# A nanobody against a bacterial pyrophosphokinase

The target is 2-amino-4-hydroxy-6-hydroxymethyldihydropteridine pyrophosphokinase, a bacterial enzyme of folate synthesis. Its binding site is a mostly helical surface where charged and nonpolar side chains sit close together. Every structure and change in binding described here comes from computation, not experiment.

Target sequence: MTTAYLGLGSNQDAKSNIRAGIRVLDRTFSDAVFSPVYRSSAVGFSGNDFLNCAARIDTDLSPSELKDWLSALEDAYGRDRSQPKFSDRTLDIDILLHGDKVGEFDGLTLPRGEILKYAHVLRPLADLAPDLKHPETGKTFAEHWDEFDGDRSLVRVEDLPD

Starting nanobody: QVQLQESGGGLVQAGGSLRLSCAASGNTFSTLIMGWYRQAPGKEREFVAAIFSDGRAFYADSVKGRFTISRDNAKNTVYLQMNSLKPEDTAVYYCASLDTDYWGQGTQVTVSS

Here is the predicted structure of the unmutated complex.
């Protein structure tokens, strides 16, 4: 049994799709805990605002087994892998941390590099696990948030659909 | 609205097998992520298995290799084949949709030593 941290994101029907992702994770991993949901201004290919949050789960799945589970969930929420071009991102769920693992695990890089690059990844993770240390830097996620010098324009979302 | 009804529970000797069924009535079964949960006396309800609409299945570690979840979308039915049953598998088993609030009433499985 290992603690893993996940990042959830959506920019298409985002409130509904984030709520659905939370619901399925909560029912699959009985001890799941979720961060607040944040909105960031539209950056990237679609132009829609993004919603992001983080989850903490305890799991016996390896990094690759967990990735397979998450891919199935993404596919259920409309990620069409057969299309030659991207449209909107209905639900993305990434593994941020899997215990204290560092390295490459079947094409998955841990810890996820985006944790320290983007506020929309770091802020929710720091909310869930402020005292947890990043396994490469040795600093807590609260310390990383205090030091974060990138764009911090996030707005906490108060209501999600049922 | 989806209503879920489990069947197939009962008393079985350790090492035996049971097959649970969950019949769904209502409208949107084929798009739902379906699953089985169980609750032993004095314990919290725990996840057993899930099956996605495309047939991919996932299991709790305690049942991997012994239990198989399957679905028949034409019959609006989910199944749990339980093999090599152990006394610790004794519980009320619930069918549920993971992505909605739909739950069945539960069926008792009792594994005697």
């Amino acid at each position: 049994m290992t603690t893993a941290y996940l990042g959830l994101g959506s920019n298409q029907d985002a409130k509904s799709n984030i709520r659905a992702g939370i619901r399925v994770l909560d029912r699959t991993f009985s001890d799941a805990v979720f961060s607040p949901v944040y909105r960031s201004s539209a950056v990237g290919f679609s132009g829609n605002d993004f919603l992001n949050c983080a989850a903490r789960i305890d799991t016996d799945l390896s990094p690759s087994e967990l990735k397979d589970w998450l891919s199935a969930l993404e596919d259920a929420y409309g990620r069409d892998r057969s299309q030659p071009k991207f449209s909107d991102r209905t639900l993305d769920i990434d593994i941020l941390l899997h215990g204290d693992k560092v390295g490459e695990f079947d094409g998955l890089t841990l810890p996820r590099g985006e944790i320290l690059k983007y506020a929309h990844v770091l802020r929710p993770l720091a909310d869930l696990a402020p005292d947890l240390k990043h396994p490469e830097t040795g600093k807590t996620f609260a310390e990383h948030w205090d030091e974060f010098d990138g764009d911090r324009s996030l707005v906490r979302v108060e209501d999600l659909p049922d | 609205q989806v209503q879920l009804q489990e069947s197939g529970g009962g008393l079985v000797q350790a090492g035996g097998s049971l097959r649970l069924s969950c019949a769904a009535s209502g409208n949107t079964f084929s798009t739902l992520i379906m699953g089985w949960y169980r609750q032993a006396p004095g314990k919290e309800r725990e996840f057993v298995a899930a099956i996605f609409s495309d047939g991919r299945a996932f299991y709790a570690d305690s049942v991997k290799g012994r239990f198989t979840i399957s679905r028949d979308n034409a019959k609006n039915t989910v199944y749990l084949q339980m093999n090599s049953l152990k006394p610790e598998d004794t519980a009320v088993y619930y069918c549920a949709s993971l992505d909605t609030d739909y739950w069945g009433q539960g069926t008792q499985v009792t594994v005697s030593s």

One helical stretch of the site supplies Ala20, Arg23, Val24, Arg27 and Thr28, and another supplies Trp69, Ala72, Leu73, Asp75, Ala76 and Tyr77. Numbering runs sequentially along each chain, with no antibody scheme. Every swap is in the nanobody, and each mutant is built from and compared with the baseline, the best design so far.

1. In the nanobody's CDR3 loop, Leu98 rests against target Val24 and makes a backbone hydrogen bond to Arg27, while Asp99 hydrogen-bonds to target Arg23 and Tyr77. Does swapping leucine 98 to methionine and aspartate 99 to isoleucine improve predicted binding, or is it a liability? It's a large liability. The mutant cannot be placed reliably on the target. Isoleucine has no side-chain hydrogen-bonding group, a plausible cause, though either swap could be responsible.

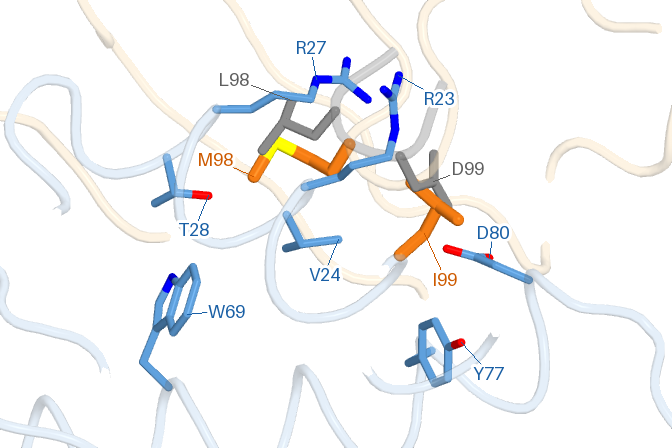
Leucine 98 to methionine and aspartate 99 to isoleucine near target Arg23, Val24, Arg27 and Tyr77, with old side chains gray, new ones orange and target residues blue. Throughout, dashed lines are the polar contacts of just the one model drawn; the description keeps to bonds found in a majority of the models.

2. Phe52, in CDR2, lies against target Trp69, Ala72, Leu73 and Ala76, and Asp101, in CDR3, forms a salt bridge with target Arg27. Do phenylalanine 52 to methionine and aspartate 101 to asparagine push predicted affinity up or down? Down, a long way. No dependable binding arrangement emerges. An aromatic ring and a negative charge disappear together, so their effects cannot be separated.

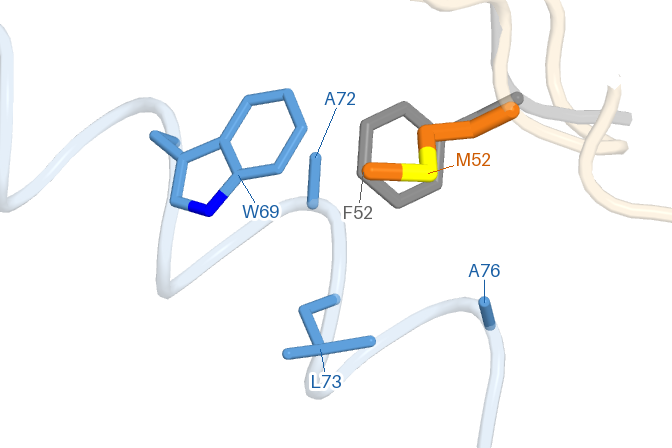
Phenylalanine 52 to methionine, overlaid on the baseline pose, with target Trp69, Ala72, Leu73 and Ala76.

3. Asp101 sets its negative charge against target Arg27. Should aspartate 101 to tryptophan, alone, be considered a gain-of-binding mutant? No, it is predicted to lose binding heavily, and its position on the target becomes uncertain. Tryptophan can stack against arginine, but here a bulky neutral ring seems a poor substitute for a salt bridge.

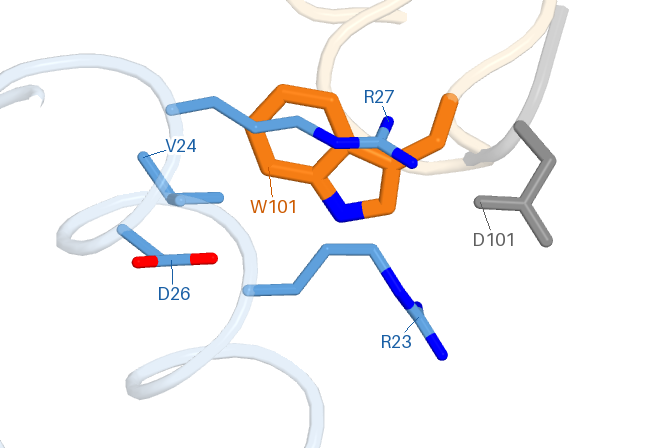
Aspartate 101 to tryptophan, overlaid on the baseline pose, with target Arg23, Val24, Asp26 and Arg27.

4. The ring of Phe52 covers the nonpolar patch around target Trp69 and Leu73. Does phenylalanine 52 to asparagine reduce how well the binder holds on? Yes, the predicted hold is greatly reduced, and no trustworthy complex results. A small polar amide probably covers too little of this greasy surface and sheds water without finding good partners.

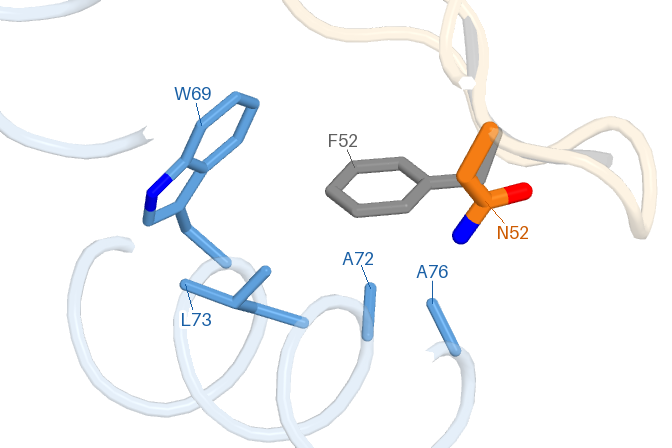
Phenylalanine 52 to asparagine, overlaid on the baseline pose, with target Trp69, Ala72, Leu73 and Ala76.

5. Arg56, in CDR2, touches target Ala72 and forms a salt bridge with Asp75, while Leu98 meets target Val24 and Arg27. Does swapping arginine 56 to histidine and leucine 98 to valine help predicted binding, or is it a liability? It's a severe liability. Val98 keeps leucine's contacts, but His56 reaches only Ala72, and the nanobody's Phe58 moves from target Asp68 and Ala72 toward Thr28. The missing salt bridge is the likelier cause, though neither swap is isolated.

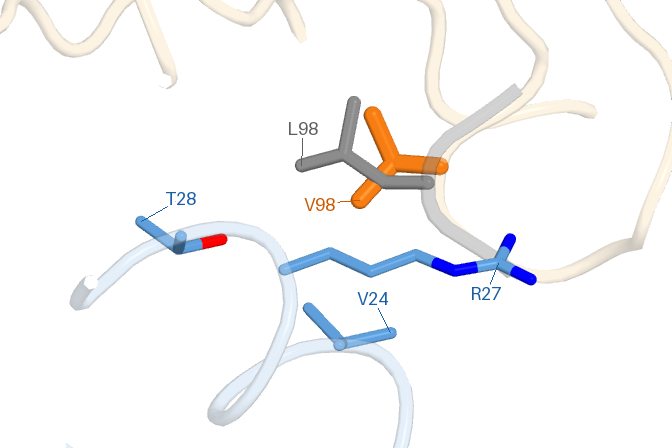
Leucine 98 to valine, with target Val24, Arg27 and Thr28.

6. Arg56 pairs with target Asp75, and Asp99 hydrogen-bonds to target Arg23 and Tyr77. Which way do arginine 56 to lysine and aspartate 99 to tyrosine push predicted affinity? Sharply down. The nanobody finds no convincing placement. Lysine preserves the positive charge, whereas tyrosine replaces a small acid with a large ring, so suspicion leans toward position 99.

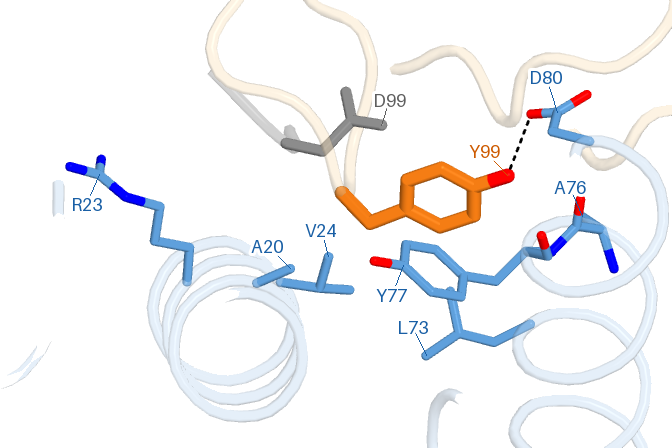
Aspartate 99 to tyrosine, with target Ala20, Arg23, Val24, Tyr77 and Asp80.

7. Ser53, in CDR2, has no consistent contact with the target, while Leu98 sits against target Val24. Do serine 53 to glycine and leucine 98 to isoleucine make a gain-of-binding mutant? No, predicted binding is about neutral, and the baseline stays. Gly53 also stays clear of the target. Ile98 keeps the Val24 contact and the backbone bond to Arg27, and now leans on Arg27 too. A similarly sized hydrophobic side chain apparently does the same job.

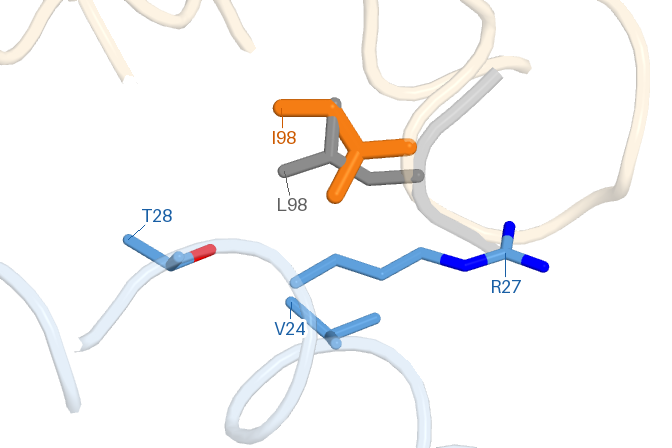
Leucine 98 to isoleucine, with target Val24, Arg27 and Thr28.

8. Ser53 has no regular partner on the target. Does serine 53 to glycine, by itself, loosen the binder's hold? No, the predicted hold is essentially unaffected, and the swap is not kept. Glycine makes no lasting contact either. This suggests that the isoleucine in mutant 7 is also neutral in its own right.

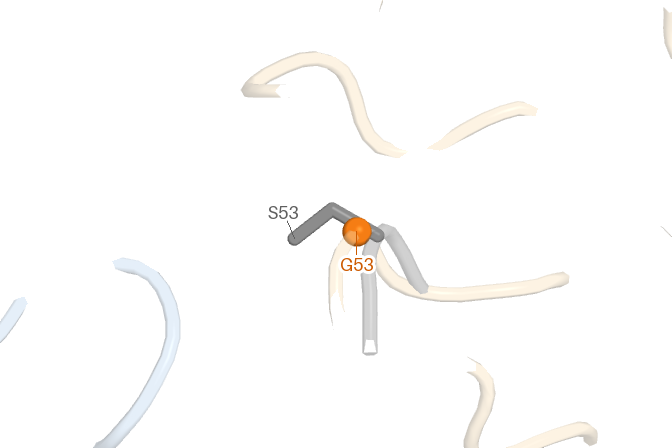
Serine 53 to glycine, with no target residue near enough to draw.

9. Phe52 spans target Trp69, Ala72, Leu73 and Ala76, and Arg56 pairs with target Asp75. Does swapping phenylalanine 52 to leucine and arginine 56 to serine improve modelled binding, or is it a liability? It's a major liability. Leu52 keeps Ala72 and Leu73 but misses Trp69 and Ala76, and Ser56 only grazes Ala72. Target Tyr77 gains a contact with the nanobody's Ile33 but loses its hydrogen bond to Asp99. Reduced nonpolar coverage and the lost salt bridge may both contribute.

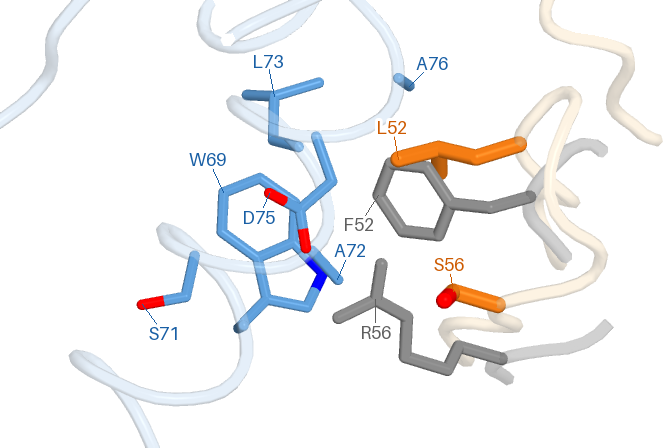
Phenylalanine 52 to leucine and arginine 56 to serine, with target Trp69, Ala72, Leu73, Asp75 and Ala76.

10. Leu32, in CDR1, makes no sustained target contact, and Thr100, in CDR3, has a backbone hydrogen bond to target Arg27. Do leucine 32 to methionine and threonine 100 to proline move predicted affinity up or down? Up, and both swaps enter the baseline. Met32 stays off the target, and Pro100 gives up the Arg27 bond and merely brushes Arg23. Next door, Asp99 trades its backbone bond to Arg23 for a salt bridge. Proline may stiffen the loop in a shape that favors this pairing, but neither swap can claim the credit alone.

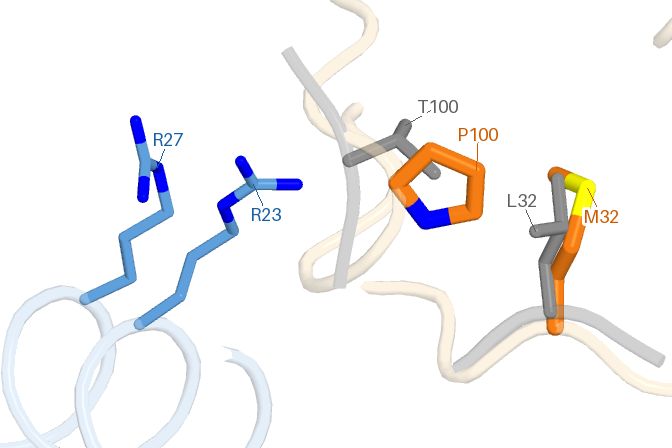
Threonine 100 to proline and leucine 32 to methionine, with target Arg23 and Arg27.

11. In CDR2, Asp54 sits near the like charge of target Asp75, and Ala57 has no firm target contact. Should aspartate 54 to asparagine with alanine 57 to proline count as a gain-of-binding mutant? No, it is predicted to lose a great deal of binding. Asn54 skims target Arg79, and Pro57 finds no stable partner. Arg56 loses its salt bridge to Asp75, while Phe58 leaves Asp68 and Ala72 for Thr28 and Leu61. Any relief from charge repulsion seems outweighed by the broken bridge.

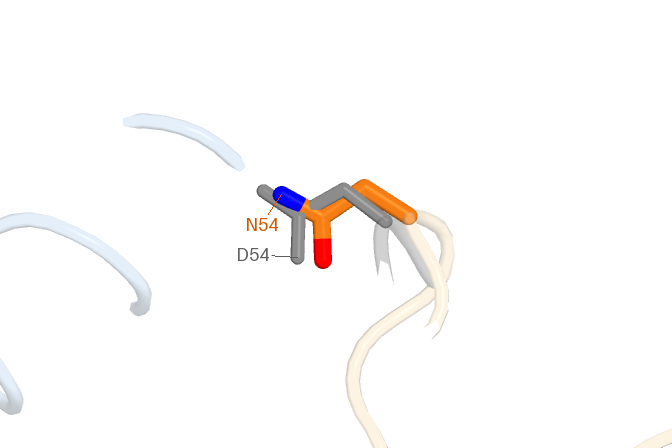
Aspartate 54 to asparagine, with no target residue near enough to draw.

12. Phe52 still stretches across target Trp69, Ala72, Leu73 and Ala76. Does phenylalanine 52 to valine weaken the binder's hold? Yes, the predicted hold is much weaker. Val52 reaches only Ala72, and the nanobody's framework Tyr37 loses its hydrogen bond to the backbone of target Arg27. Being hydrophobic is apparently not enough here, since the side chain must also span the patch.

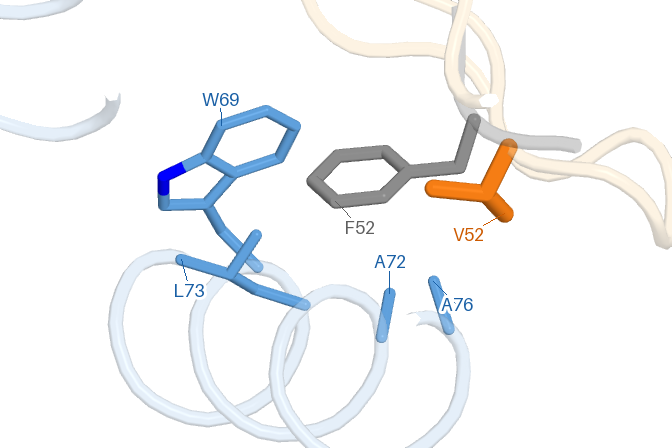
Phenylalanine 52 to valine, with target Trp69, Ala72, Leu73 and Ala76.

13. Arg56 touches target Ala72 and pairs with Asp75, while Phe58, also in CDR2, lies against target Asp68, Trp69 and Ala72. Does swapping arginine 56 to methionine and phenylalanine 58 to tyrosine improve predicted binding, or is it a liability? It's a liability, though a less drastic one than mutant 12. Met56 keeps Ala72 but cannot form a salt bridge. Tyr58 keeps Trp69 and otherwise shifts to Thr28, Phe29 and Leu61. That new packing may partly offset the lost charge pair.

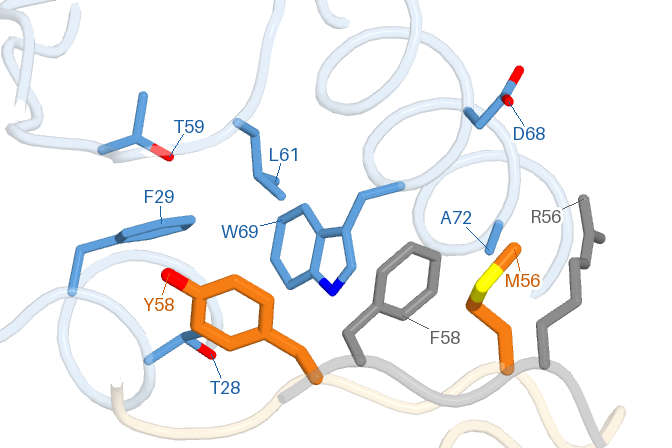
Phenylalanine 58 to tyrosine and arginine 56 to methionine, with target Thr28, Phe29, Leu61, Asp68, Trp69 and Ala72.

14. Ile33, in CDR1, lightly contacts target Val24, Leu73, Ala76 and Tyr77, beside the patch under Phe52. Do isoleucine 33 to methionine and phenylalanine 52 to histidine raise or lower predicted affinity? They lower it steeply, leaving the binding geometry unresolved. Histidine's smaller, more polar ring probably suits the patch poorly, though Met33 may share the blame.

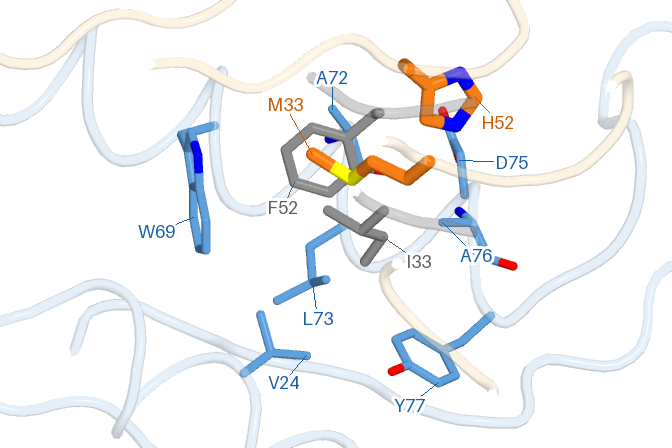
Phenylalanine 52 to histidine and isoleucine 33 to methionine, with target Val24, Trp69, Leu73, Ala76 and Tyr77.

15. Ala57 lies between Arg56 and Phe58 without engaging the target itself. Is alanine 57 to proline, on its own, a gain-of-binding mutant? Yes, it gains predicted binding and becomes the baseline. Pro57 stays off the target, but Phe58 exchanges Asp68 and Ala72 for Thr28, Phe29 and Leu61, and Arg56 keeps its salt bridge. Proline may steer the ring into a more nonpolar seat. Similar shifts occur in poorer mutants that lack the bridge, so the shift alone seems insufficient. The comparison also implicates Asn54 in mutant 11, at least alongside Pro57.

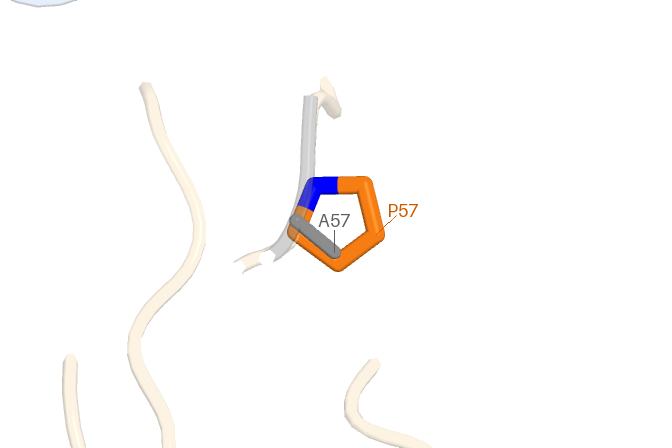
Alanine 57 to proline, with no target residue near enough to draw.

16. Leu98 meets target Val24 and Arg27. Asp99 now nestles among target Ala20, Arg23 and Tyr77, with a salt bridge to the arginine and a hydrogen bond to the tyrosine. Do leucine 98 to phenylalanine and aspartate 99 to glycine reduce the binder's hold? Yes, the predicted hold drops greatly, and the nanobody shifts on the target. Phe98 keeps Val24 and reaches Trp69 but loses the Arg27 bond, and Gly99 makes only a backbone bond to Tyr77. Tyr37 loses its Arg27 bond too, Phe52 leaves Leu73, and Arg56 leaves Ala72. Extra bulk, the missing acid or both may unseat the loop.

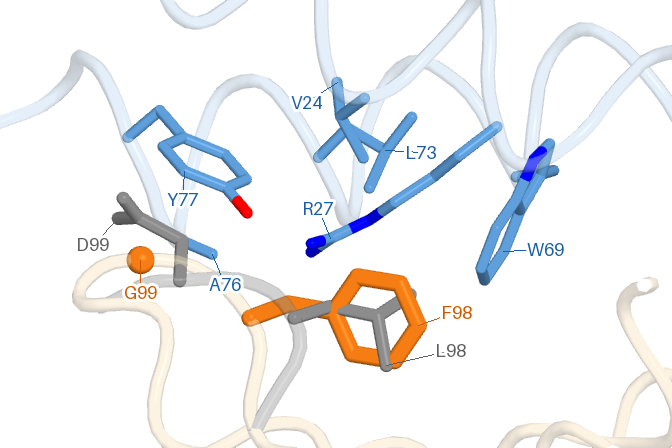
Leucine 98 to phenylalanine and aspartate 99 to glycine, with the old binder overlaid on the new pose, near target Val24, Arg27, Trp69 and Tyr77.

17. Asp99 links target Arg23 and Tyr77. Does aspartate 99 to histidine improve predicted binding, or is it a liability? It's a large liability, and no reliable complex is obtained. Histidine can hydrogen-bond but is bulkier and lacks the negative charge, so this spot seems to need more than polarity.

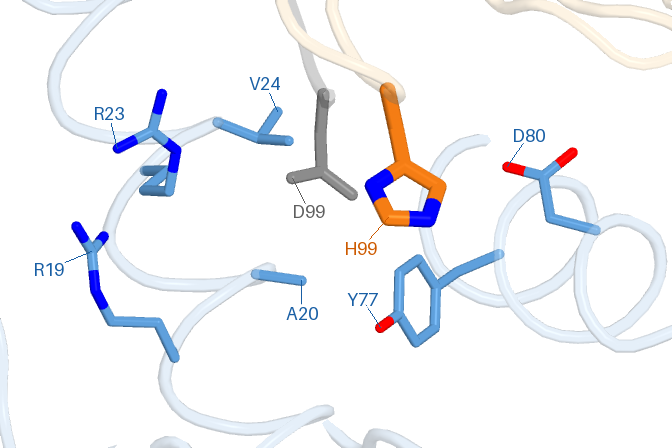
Aspartate 99 to histidine, with target Arg19, Ala20, Arg23, Val24, Tyr77 and Asp80.

The best design is mutant 15, which carries leucine 32 to methionine, alanine 57 to proline and threonine 100 to proline. Its interface is modelled with confidence, and it is predicted to bind better than the start.

Final nanobody: QVQLQESGGGLVQAGGSLRLSCAASGNTFSTMIMGWYRQAPGKEREFVAAIFSDGRPFYADSVKGRFTISRDNAKNTVYLQMNSLKPEDTAVYYCASLDPDYWGQGTQVTVSS

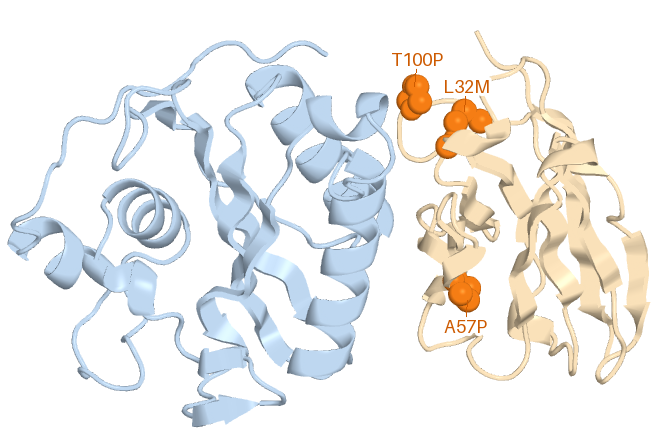
The whole final complex, with the target pale blue, the binder pale orange and side chains that differ from the start as orange spheres.

The predictions favor a binder with acids facing the target's arginines: Asp99 for Arg23 and neighboring Tyr77, and Asp101 for Arg27. They favor a large nonpolar ring, Phe52, over target Trp69, Ala72 and Leu73, with Phe58 seated among Thr28, Phe29, Leu61 and Trp69. Leucine or isoleucine at binder position 98 suits target Val24. Arg56 appears valuable opposite target Asp75, although it is never swapped alone. The nanobody's Tyr37, Ser97 and Trp103 also meet Arg27, but their importance is untested.

The predictions argue against shrinking Phe52 or making it polar, replacing the CDR3 acids, or neutralizing Asp54 merely because it sits near another acid. Both improvements involve positions with little or no side-chain contact, and both place a proline beside a contacting residue. What this target seems to reward is keeping the charge pairs and aromatic packing while adjusting the loops that present them.